Side chains at a nanobody interface with ribose 5-phosphate isomerase B

Our starting design is a 123-residue nanobody that meets its target, ribose 5-phosphate isomerase B, with all three CDR loops and a little framework.

The target sequence: MYKIEVDKPIFYLCELLKPHIMKISIGNDHAGTDYKFAVSEYLKSKNIEVINHGTDSEDSVDYPDFVHPVARDVENGEVDLGIIICGSGNGASMTANKHQGIRCALCWTKEIAELAREHNNANILSIPARYTSKAQALEMVKVFLETEFAGGRHATRVGKIACN

The starting binder: EVQLVESGGGLVQPGGSLTLSCAASGFIVSNNRMAWYRQAPGKKRELVAYIIRKDFIGFMDSVKGRFTISRDNAKNSVYLQMNSLRAEDTAVYYCAKLRQLSLLSGVLGVEYWGQGTLVTVSS

A model of the two together, with the target as the first chain:
Amino acid sequence: MYKIEVDKPIFYLCELLKPHIMKISIGNDHAGTDYKFAVSEYLKSKNIEVINHGTDSEDSVDYPDFVHPVARDVENGEVDLGIIICGSGNGASMTANKHQGIRCALCWTKEIAELAREHNNANILSIPARYTSKAQALEMVKVFLETEFAGGRHATRVGKIACN
Amino acid sequence: EVQLVESGGGLVQPGGSLTLSCAASGFIVSNNRMAWYRQAPGKKRELVAYIIRKDFIGFMDSVKGRFTISRDNAKNSVYLQMNSLRAEDTAVYYCAKLRQLSLLSGVLGVEYWGQGTLVTVSS
């Protein structure tokens, strides 16, 4: 952690000693419905509030309809992070990344998910349901939540991602 | 490069109001944790107000009900509206970008500071 001032983290917590309850928006297309419920159950078991944008059935849907609400929630500060789950994850990831405030990472291993947070400050995790097991998806979610952004030179690089 | 530029400070009478602005570059304000701190002469820098999410904002006890904090996505800025100002509110006010040091416990630390804007409350 870089500090340039006399600063005591403990004093940050006097008003913030109340538990910080994470809030996560989740969305999926029909390929991801089963995975979304498994991930949601895991998040709730960790006392994380879940905002479910659907879809909740396996009926065919258009993935942008379910990705855009997640991206808007994250970009507008309604939630802390987002998770989107589709077949290959490519279209969902492209959709999320059209939002200026979003850094969506398509991940298929826990190591990629960890680096997406640590080095790239990703704020939406995209899971390719057809190419990962539920166990892999849960592991990726776990490391995505547990890994903090490293800052430093990575912040400089991340700052160049958005088009201006 | 992350930059935070505060403005809106000045001299004001007790009971008056000021709006402080913090223009940010290098990151999107609306999806980041932001705070205002202040440092009075001879005193340690102290947290004044924070915004973690739209539904998660807070204030130190001495400013509750007098100050509000908001973000403007279009201008990529954070504001501190200060009303009913008192002499003890005299300080240099700093905008800060926070980073979470512990995911589930809510421990936060300051990642970047602005250069500060002086607020003087005197009759």
């Amino acid at each position: 952690m870089y500090k340039i001032e006399v600063d005591k983290p403990i004093f940050y917590l006097c008003e913030l000693l109340k538990p910080h309850i994470m809030k996560i928006s989740i969305g999926n297309d029909h390929a991801g419905t089963d995975y979304k419920f498994a991930v949601s159950e895991y998040l709730k078991s960790k006392n994380i509030e879940v905002i479910n944008h659907g879809t909740d059935s396996e009926d065919s849907v258009d993935y942008p309809d379910f990705v855009h609400p997640v991206a808007r929630d994250v970009e507008n500060g309604e939630v802390d992070l987002g998770i989107i789950i589709c077949g290959s994850g490519n279209g969902a990831s492209m959709t999320a990344n059209k939002h200026q405030g979003i850094r969506c990472a398509l991940c298929w291993t826990k190591e990629i998910a960890e680096l997406a947070r640590e080095h790239n400050n990703a704020n939406i995790l995209s899971i390719p349901a057809r190419y990962t097991s539920k166990a892999q998806a849960l592991e990726m979610v776990k490391v995505f939540l547990e890994t903090e952004f490293a800052g430093g030179r990575h912040a400089t690089r991340v700052g160049k991602i958005a088009c201006n | 490069e992350v930059q935070l530029v505060e403005s809106g400070g000045g001299l004001v009478q007790p009971g008056g109001s000021l709006t402080l602005s913090c223009a940010a570059s290098g990151f999107i304000v609306s999806n980041n944790r932001m705070a205002w701190y202040r440092q009075a002469p001879g005193k340690k820098r102290e947290l004044v107000a924070y915004i973690i999410r739209k539904d998660f904002i807070g204030f130190m006890d001495s400013v509750k009900g007098r100050f509000t904090i908001s973000r403007d996505n279009a201008k990529n800025s954070v504001y501190l509206q200060m009303n009913s100002l008192r002499a003890e509110d005299t300080a240099v006010y700093y905008c800060a970008k926070l980073r979470q040091l512990s995911l589930l416990s809510g421990v936060l630390g300051v990642e970047y500071w602005g250069q500060g804007t002086l607020v003087t409350v005197s009759s």

The binder's CDR1 lies against target Glu75 and Gly101, while CDR2 forms salt bridges with target Lys23, Glu78 and Asp80. CDR3 covers nonpolar target residues, including Leu16, Met22 and Leu145. Numbering is sequential along each chain, with no antibody scheme.

Every structure and outcome here comes from computational prediction, not measurement. We compare each design with its parent, the best design so far.

1. We begin with R53K in CDR2, and the modelled interface deteriorates sharply. The arginine forms a salt bridge with target Asp80, hydrogen-bonds to the backbone of target Ile21, and rests against target Lys23 and Val79. With lysine, no reliable pose emerges. Since the charge is unchanged, arginine's reach and hydrogen-bonding geometry probably matter.

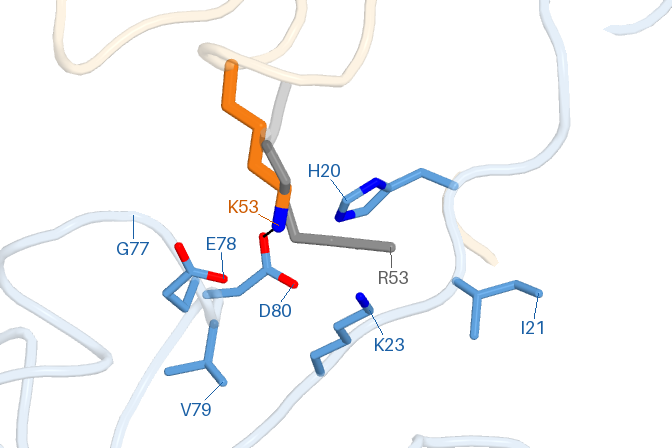
R53K near target Ile21, Lys23 and Asp80, with the old side chain gray, the new one orange and target residues blue. These views use one predicted model apiece and draw its polar contacts as dashes; the text follows the consensus of the predictions, so the two can differ.

2. Next door, D55L is predicted to diminish binding greatly. The parent's aspartate pairs with target Lys23, and the leucine variant cannot be placed with confidence. A likely reason is that a hydrocarbon offers nothing to balance the lysine's charge.

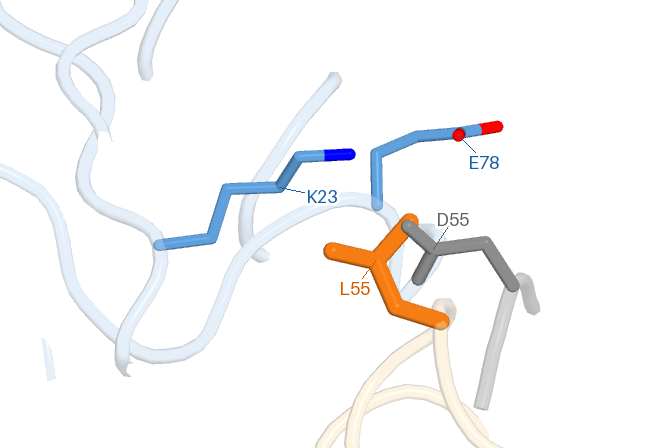
D55L, laid onto the parent's pose, with target Lys23 and Glu78.

3. F56L, also in CDR2, comes out about level, so the parent stays. Leucine lies against target His20 as phenylalanine does, while the pose shifts and binder Tyr50 reaches target Leu17. The aromatic ring seems dispensable.

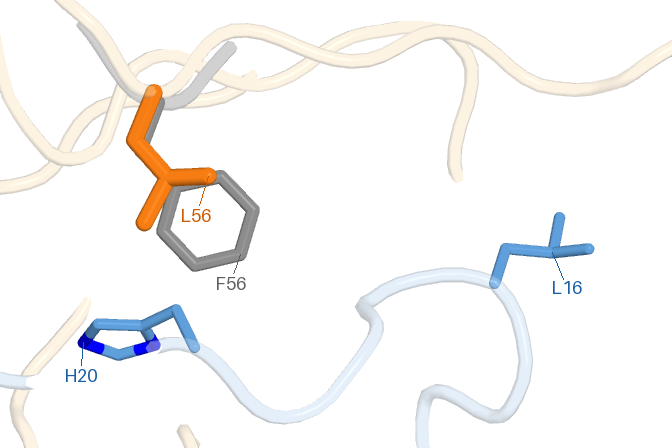
F56L beside target Leu16 and His20.

4. Combining F56I with R99G in CDR3 puts the design far behind in the prediction. In the parent, Phe56 touches target His20 and Arg99 hydrogen-bonds to the backbone of target Phe149. The variant has no dependable pose, and we cannot assign the damage to either substitution alone.

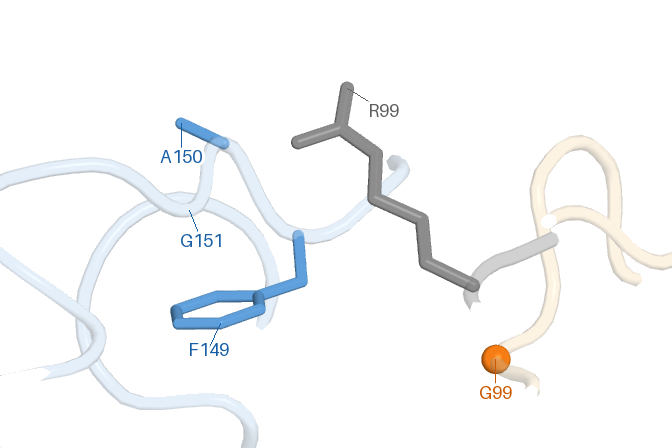
R99G with target Phe149, Ala150 and Gly151.

5. With N31T in CDR1 and L104M in CDR3, the modelled interface improves, and both are carried forward. Binder Thr31 keeps the contact with target Glu75 and replaces a hydrogen bond to the backbone of target Gly101 with packing. Binder position 104 has no steady partner before or after, while Phe56 gains contact with target Lys18. Neither substitution can take the credit separately.

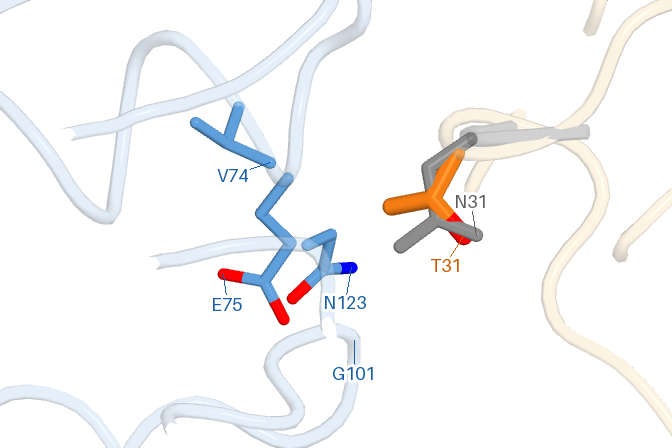
N31T among target Val74, Glu75, Gly101 and Asn123.

6. S30F in CDR1 is expected to reduce affinity severely. The serine sits against target Asn76, with hydrogen bonds to the backbone at target Glu75 and Gly77. Phenylalanine yields no convincing pose, plausibly because so close an approach leaves no room for a ring.

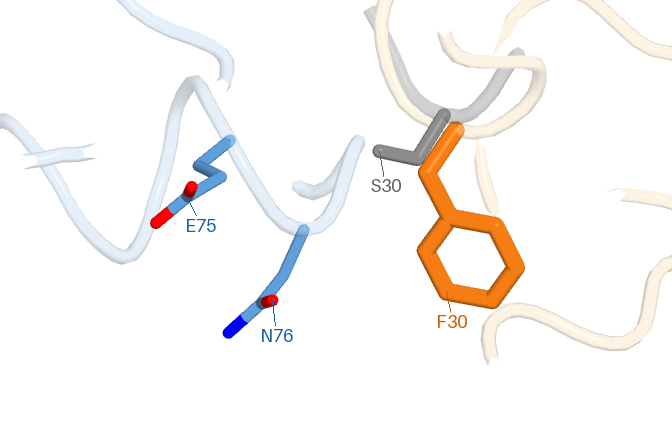
S30F next to target Glu75 and Asn76.

7. Pairing I28L in CDR1 with L103E in CDR3 leaves predicted binding about the same, and neither is kept. Binder position 28 only grazes the target either way. Binder Leu103 nestles against target Met22 and Leu145, whereas glutamate makes only glancing contacts, and binder Gln100 loses target Glu148. The contacts do not explain why these losses are tolerated.

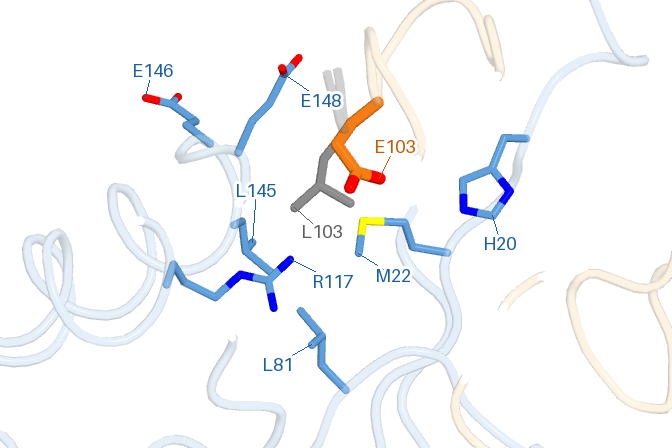
L103E with target Met22, Arg117, Leu145 and Glu148.

8. G106I in CDR3 comes out ahead in the prediction and becomes the parent. Glycine scarcely reaches target His20, but isoleucine settles against it. As the pose shifts, the binder gains contacts with target Asn76, Arg117 and Glu148 and loses others, including Arg33's salt bridge to target Asp80. Added nonpolar surface may help, directly or by repositioning the loop.

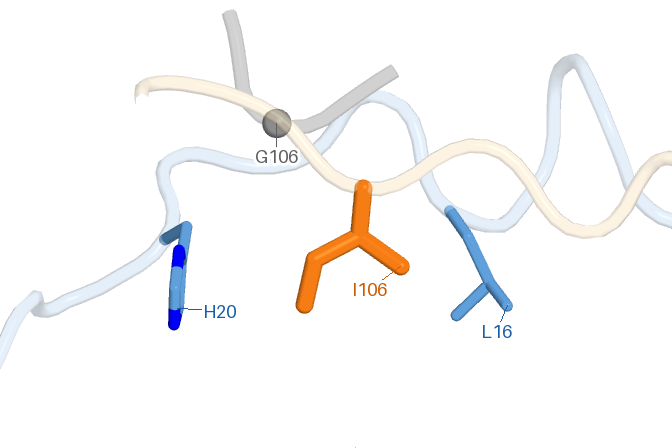
G106I near target Leu16 and His20.

9. Back in CDR1, R33Y makes the modelled interface deteriorate. By now the arginine merely brushes target His20, while tyrosine hydrogen-bonds to target Asp80. The pose moves, and binder Leu103 trades target Leu81 for Leu145. These contacts give no clear cause, but notice that an added hydrogen bond guarantees nothing.

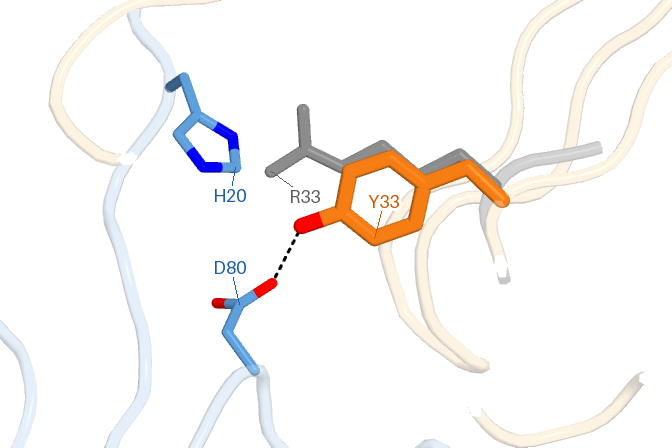
R33Y with target His20 and Asp80.

10. S30G is predicted to boost binding, and we keep it. In this parent, serine touches target Glu75 and Asn76; glycine, in a shifted pose, instead makes a backbone-to-backbone hydrogen bond with target Gly77. Together with the phenylalanine result, this suggests that a small residue lets the two main chains meet.

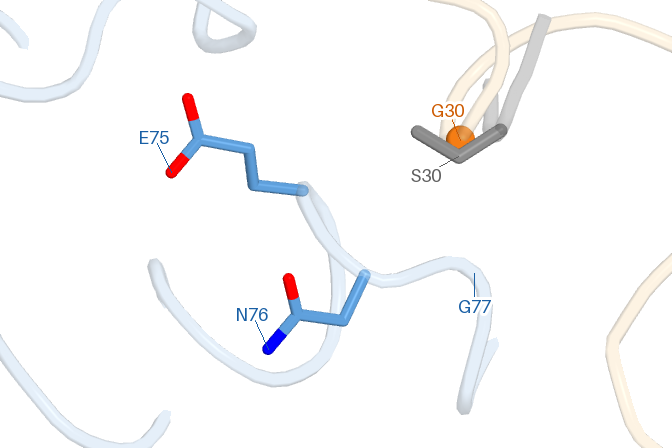
S30G alongside target Glu75, Asn76 and Gly77.

11. I106T falls far behind in the prediction. Threonine gives up isoleucine's contact with target His20 and only skims target Tyr2 and Leu17. The binder shifts, and its Leu103 loses a backbone hydrogen bond to that histidine, although its Arg33 regains target Asp80. A polar hydroxyl seems unwelcome at this position.

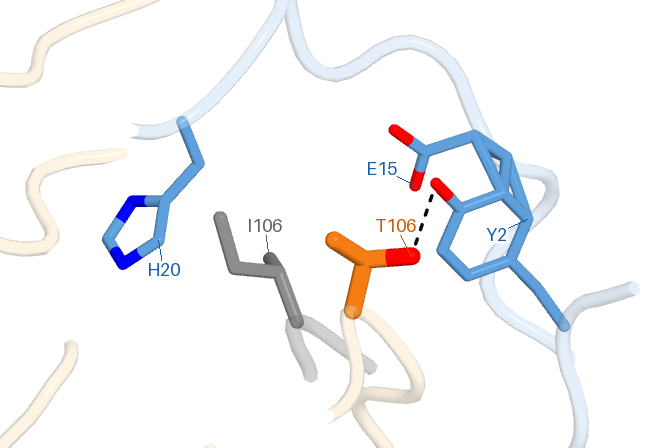
I106T with target Tyr2, Glu15 and His20.

12. With I106V, expected affinity is essentially unchanged, and isoleucine stays. Valine has no lasting target contact, and binder Leu103 again loses its bond to target His20 as the pose moves. Losing the histidine therefore seems insufficient to explain threonine's result. Valine and threonine have similar shapes, which points toward polarity.

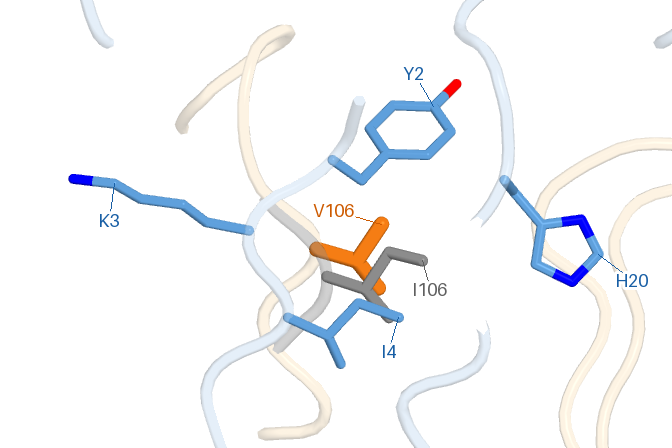
I106V with target Tyr2, Lys3, Ile4 and His20.

13. Reversing a CDR2 charge with K54D is predicted to diminish binding. The main-chain hydrogen bond to target Gly77 survives, but the salt bridge to target Glu78 disappears and the pose shifts. Placing a carboxylate near that glutamate probably brings repulsion.

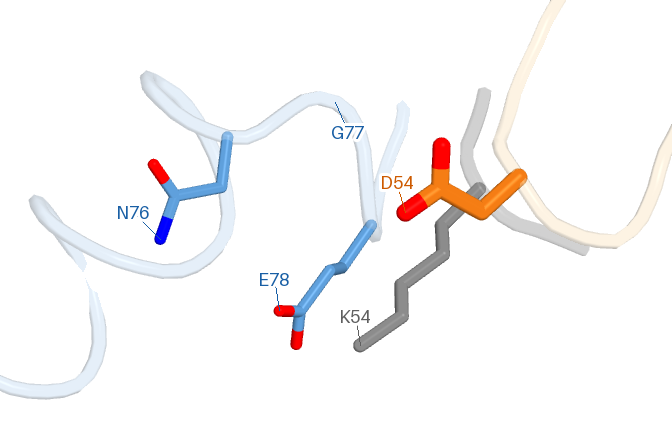
K54D beside target Asn76, Gly77 and Glu78.

14. At the same position, K54T improves the modelled interface and is carried forward. Threonine retains the main-chain bond, adds hydrogen bonds to target Glu78 and the backbone of target Gly77, and rests against the glutamate. Binder framework residue Arg71 also engages the backbone of target Asn76 and Gly77. A short, neutral hydrogen-bond donor apparently suits this loop better than a long, charged one.

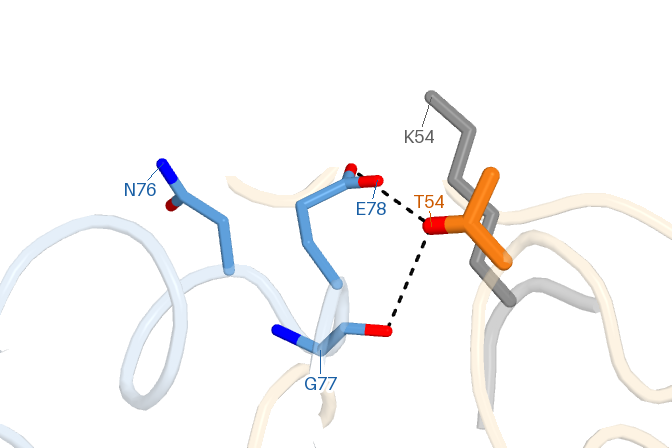
K54T beside target Asn76, Gly77 and Glu78.

15. R53Q brings a steep drop in expected affinity. The parent's arginine still holds target Asp80 and the backbone of target Ile21, while glutamine gives no trustworthy pose. Neither lysine's charge nor glutamine's hydrogen bonding suffices, suggesting that the site needs arginine's combination.

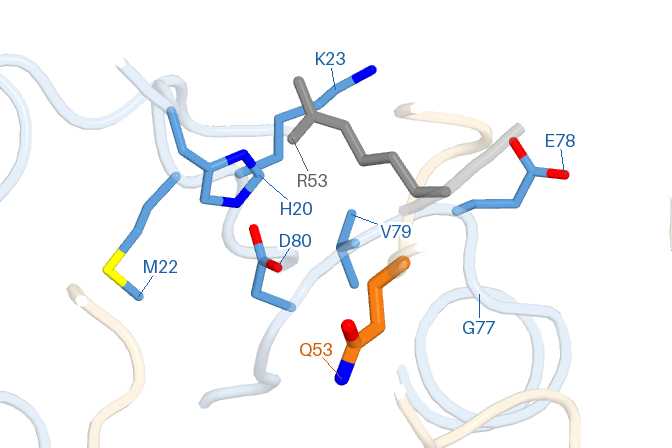
R53Q among target Lys23, Val79 and Asp80.

16. The modelled interface deteriorates badly with I106S. Isoleucine lies against target His20 and shares a main-chain hydrogen bond with target Lys18; the serine variant cannot be positioned reliably. This fits the apparent preference for a nonpolar side chain.

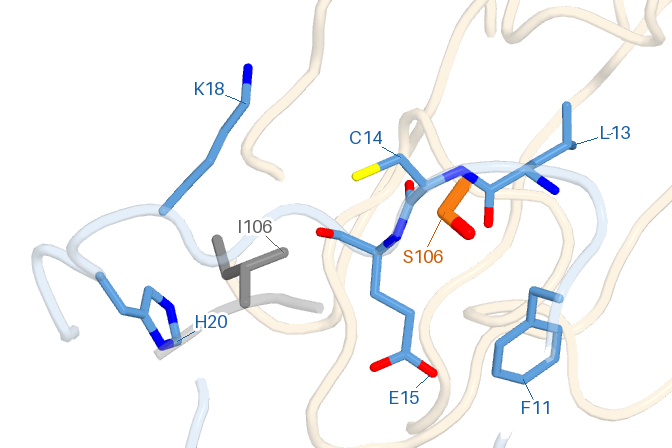
I106S, laid onto the parent's pose, with target Glu15, Lys18 and His20.

17. L103I roughly ties with the parent in the prediction and is not adopted. Both isomers contact target Met22, Leu81 and Arg117. The pose adjusts, with binder Met104 gaining target Met22 and binder Ile106 leaving target His20. Side-chain branching seems to matter little here.

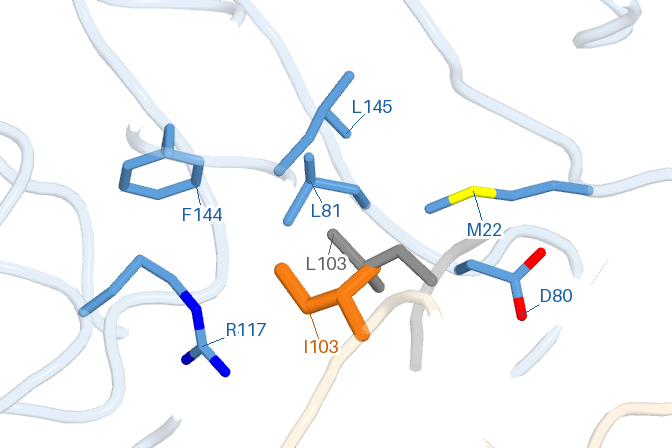
L103I among target Met22, Leu81 and Arg117.

The best design overall is design 14, which carries S30G, N31T, K54T, L104M and G106I. It comes out far ahead of the start in the prediction, with a confidently modelled interface.

Its sequence: EVQLVESGGGLVQPGGSLTLSCAASGFIVGTNRMAWYRQAPGKKRELVAYIIRTDFIGFMDSVKGRFTISRDNAKNSVYLQMNSLRAEDTAVYYCAKLRQLSLMSIVLGVEYWGQGTLVTVSS

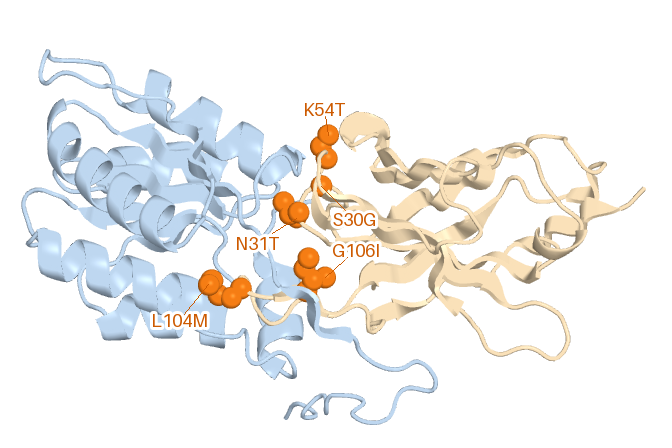
The whole final complex, with the target pale blue, the binder pale orange and side chains that differ from the start as orange spheres.

So what does this target want from a binder? In CDR2, the predictions favor arginine at 53 for target Asp80 and the Ile21 backbone, and aspartate at 55 for target Lys23. Against the target loop from Glu75 to Glu78, they favor a close approach: glycine at binder position 30 and threonine at 54, supported by framework Arg71 and Asn73.

In CDR3, they favor a nonpolar side chain at 106, either isoleucine or valine. Binder positions 56 and 103 also contact the target but look more forgiving, accepting leucine and isoleucine respectively. Binder Thr31 and Met104 are supported only as a pair.

On the binder, the predictions argue against a bulky ring at 30, tyrosine at 33, lysine or glutamine at 53, a negative charge at 54, leucine in place of the acid at 55, and serine or threonine at 106.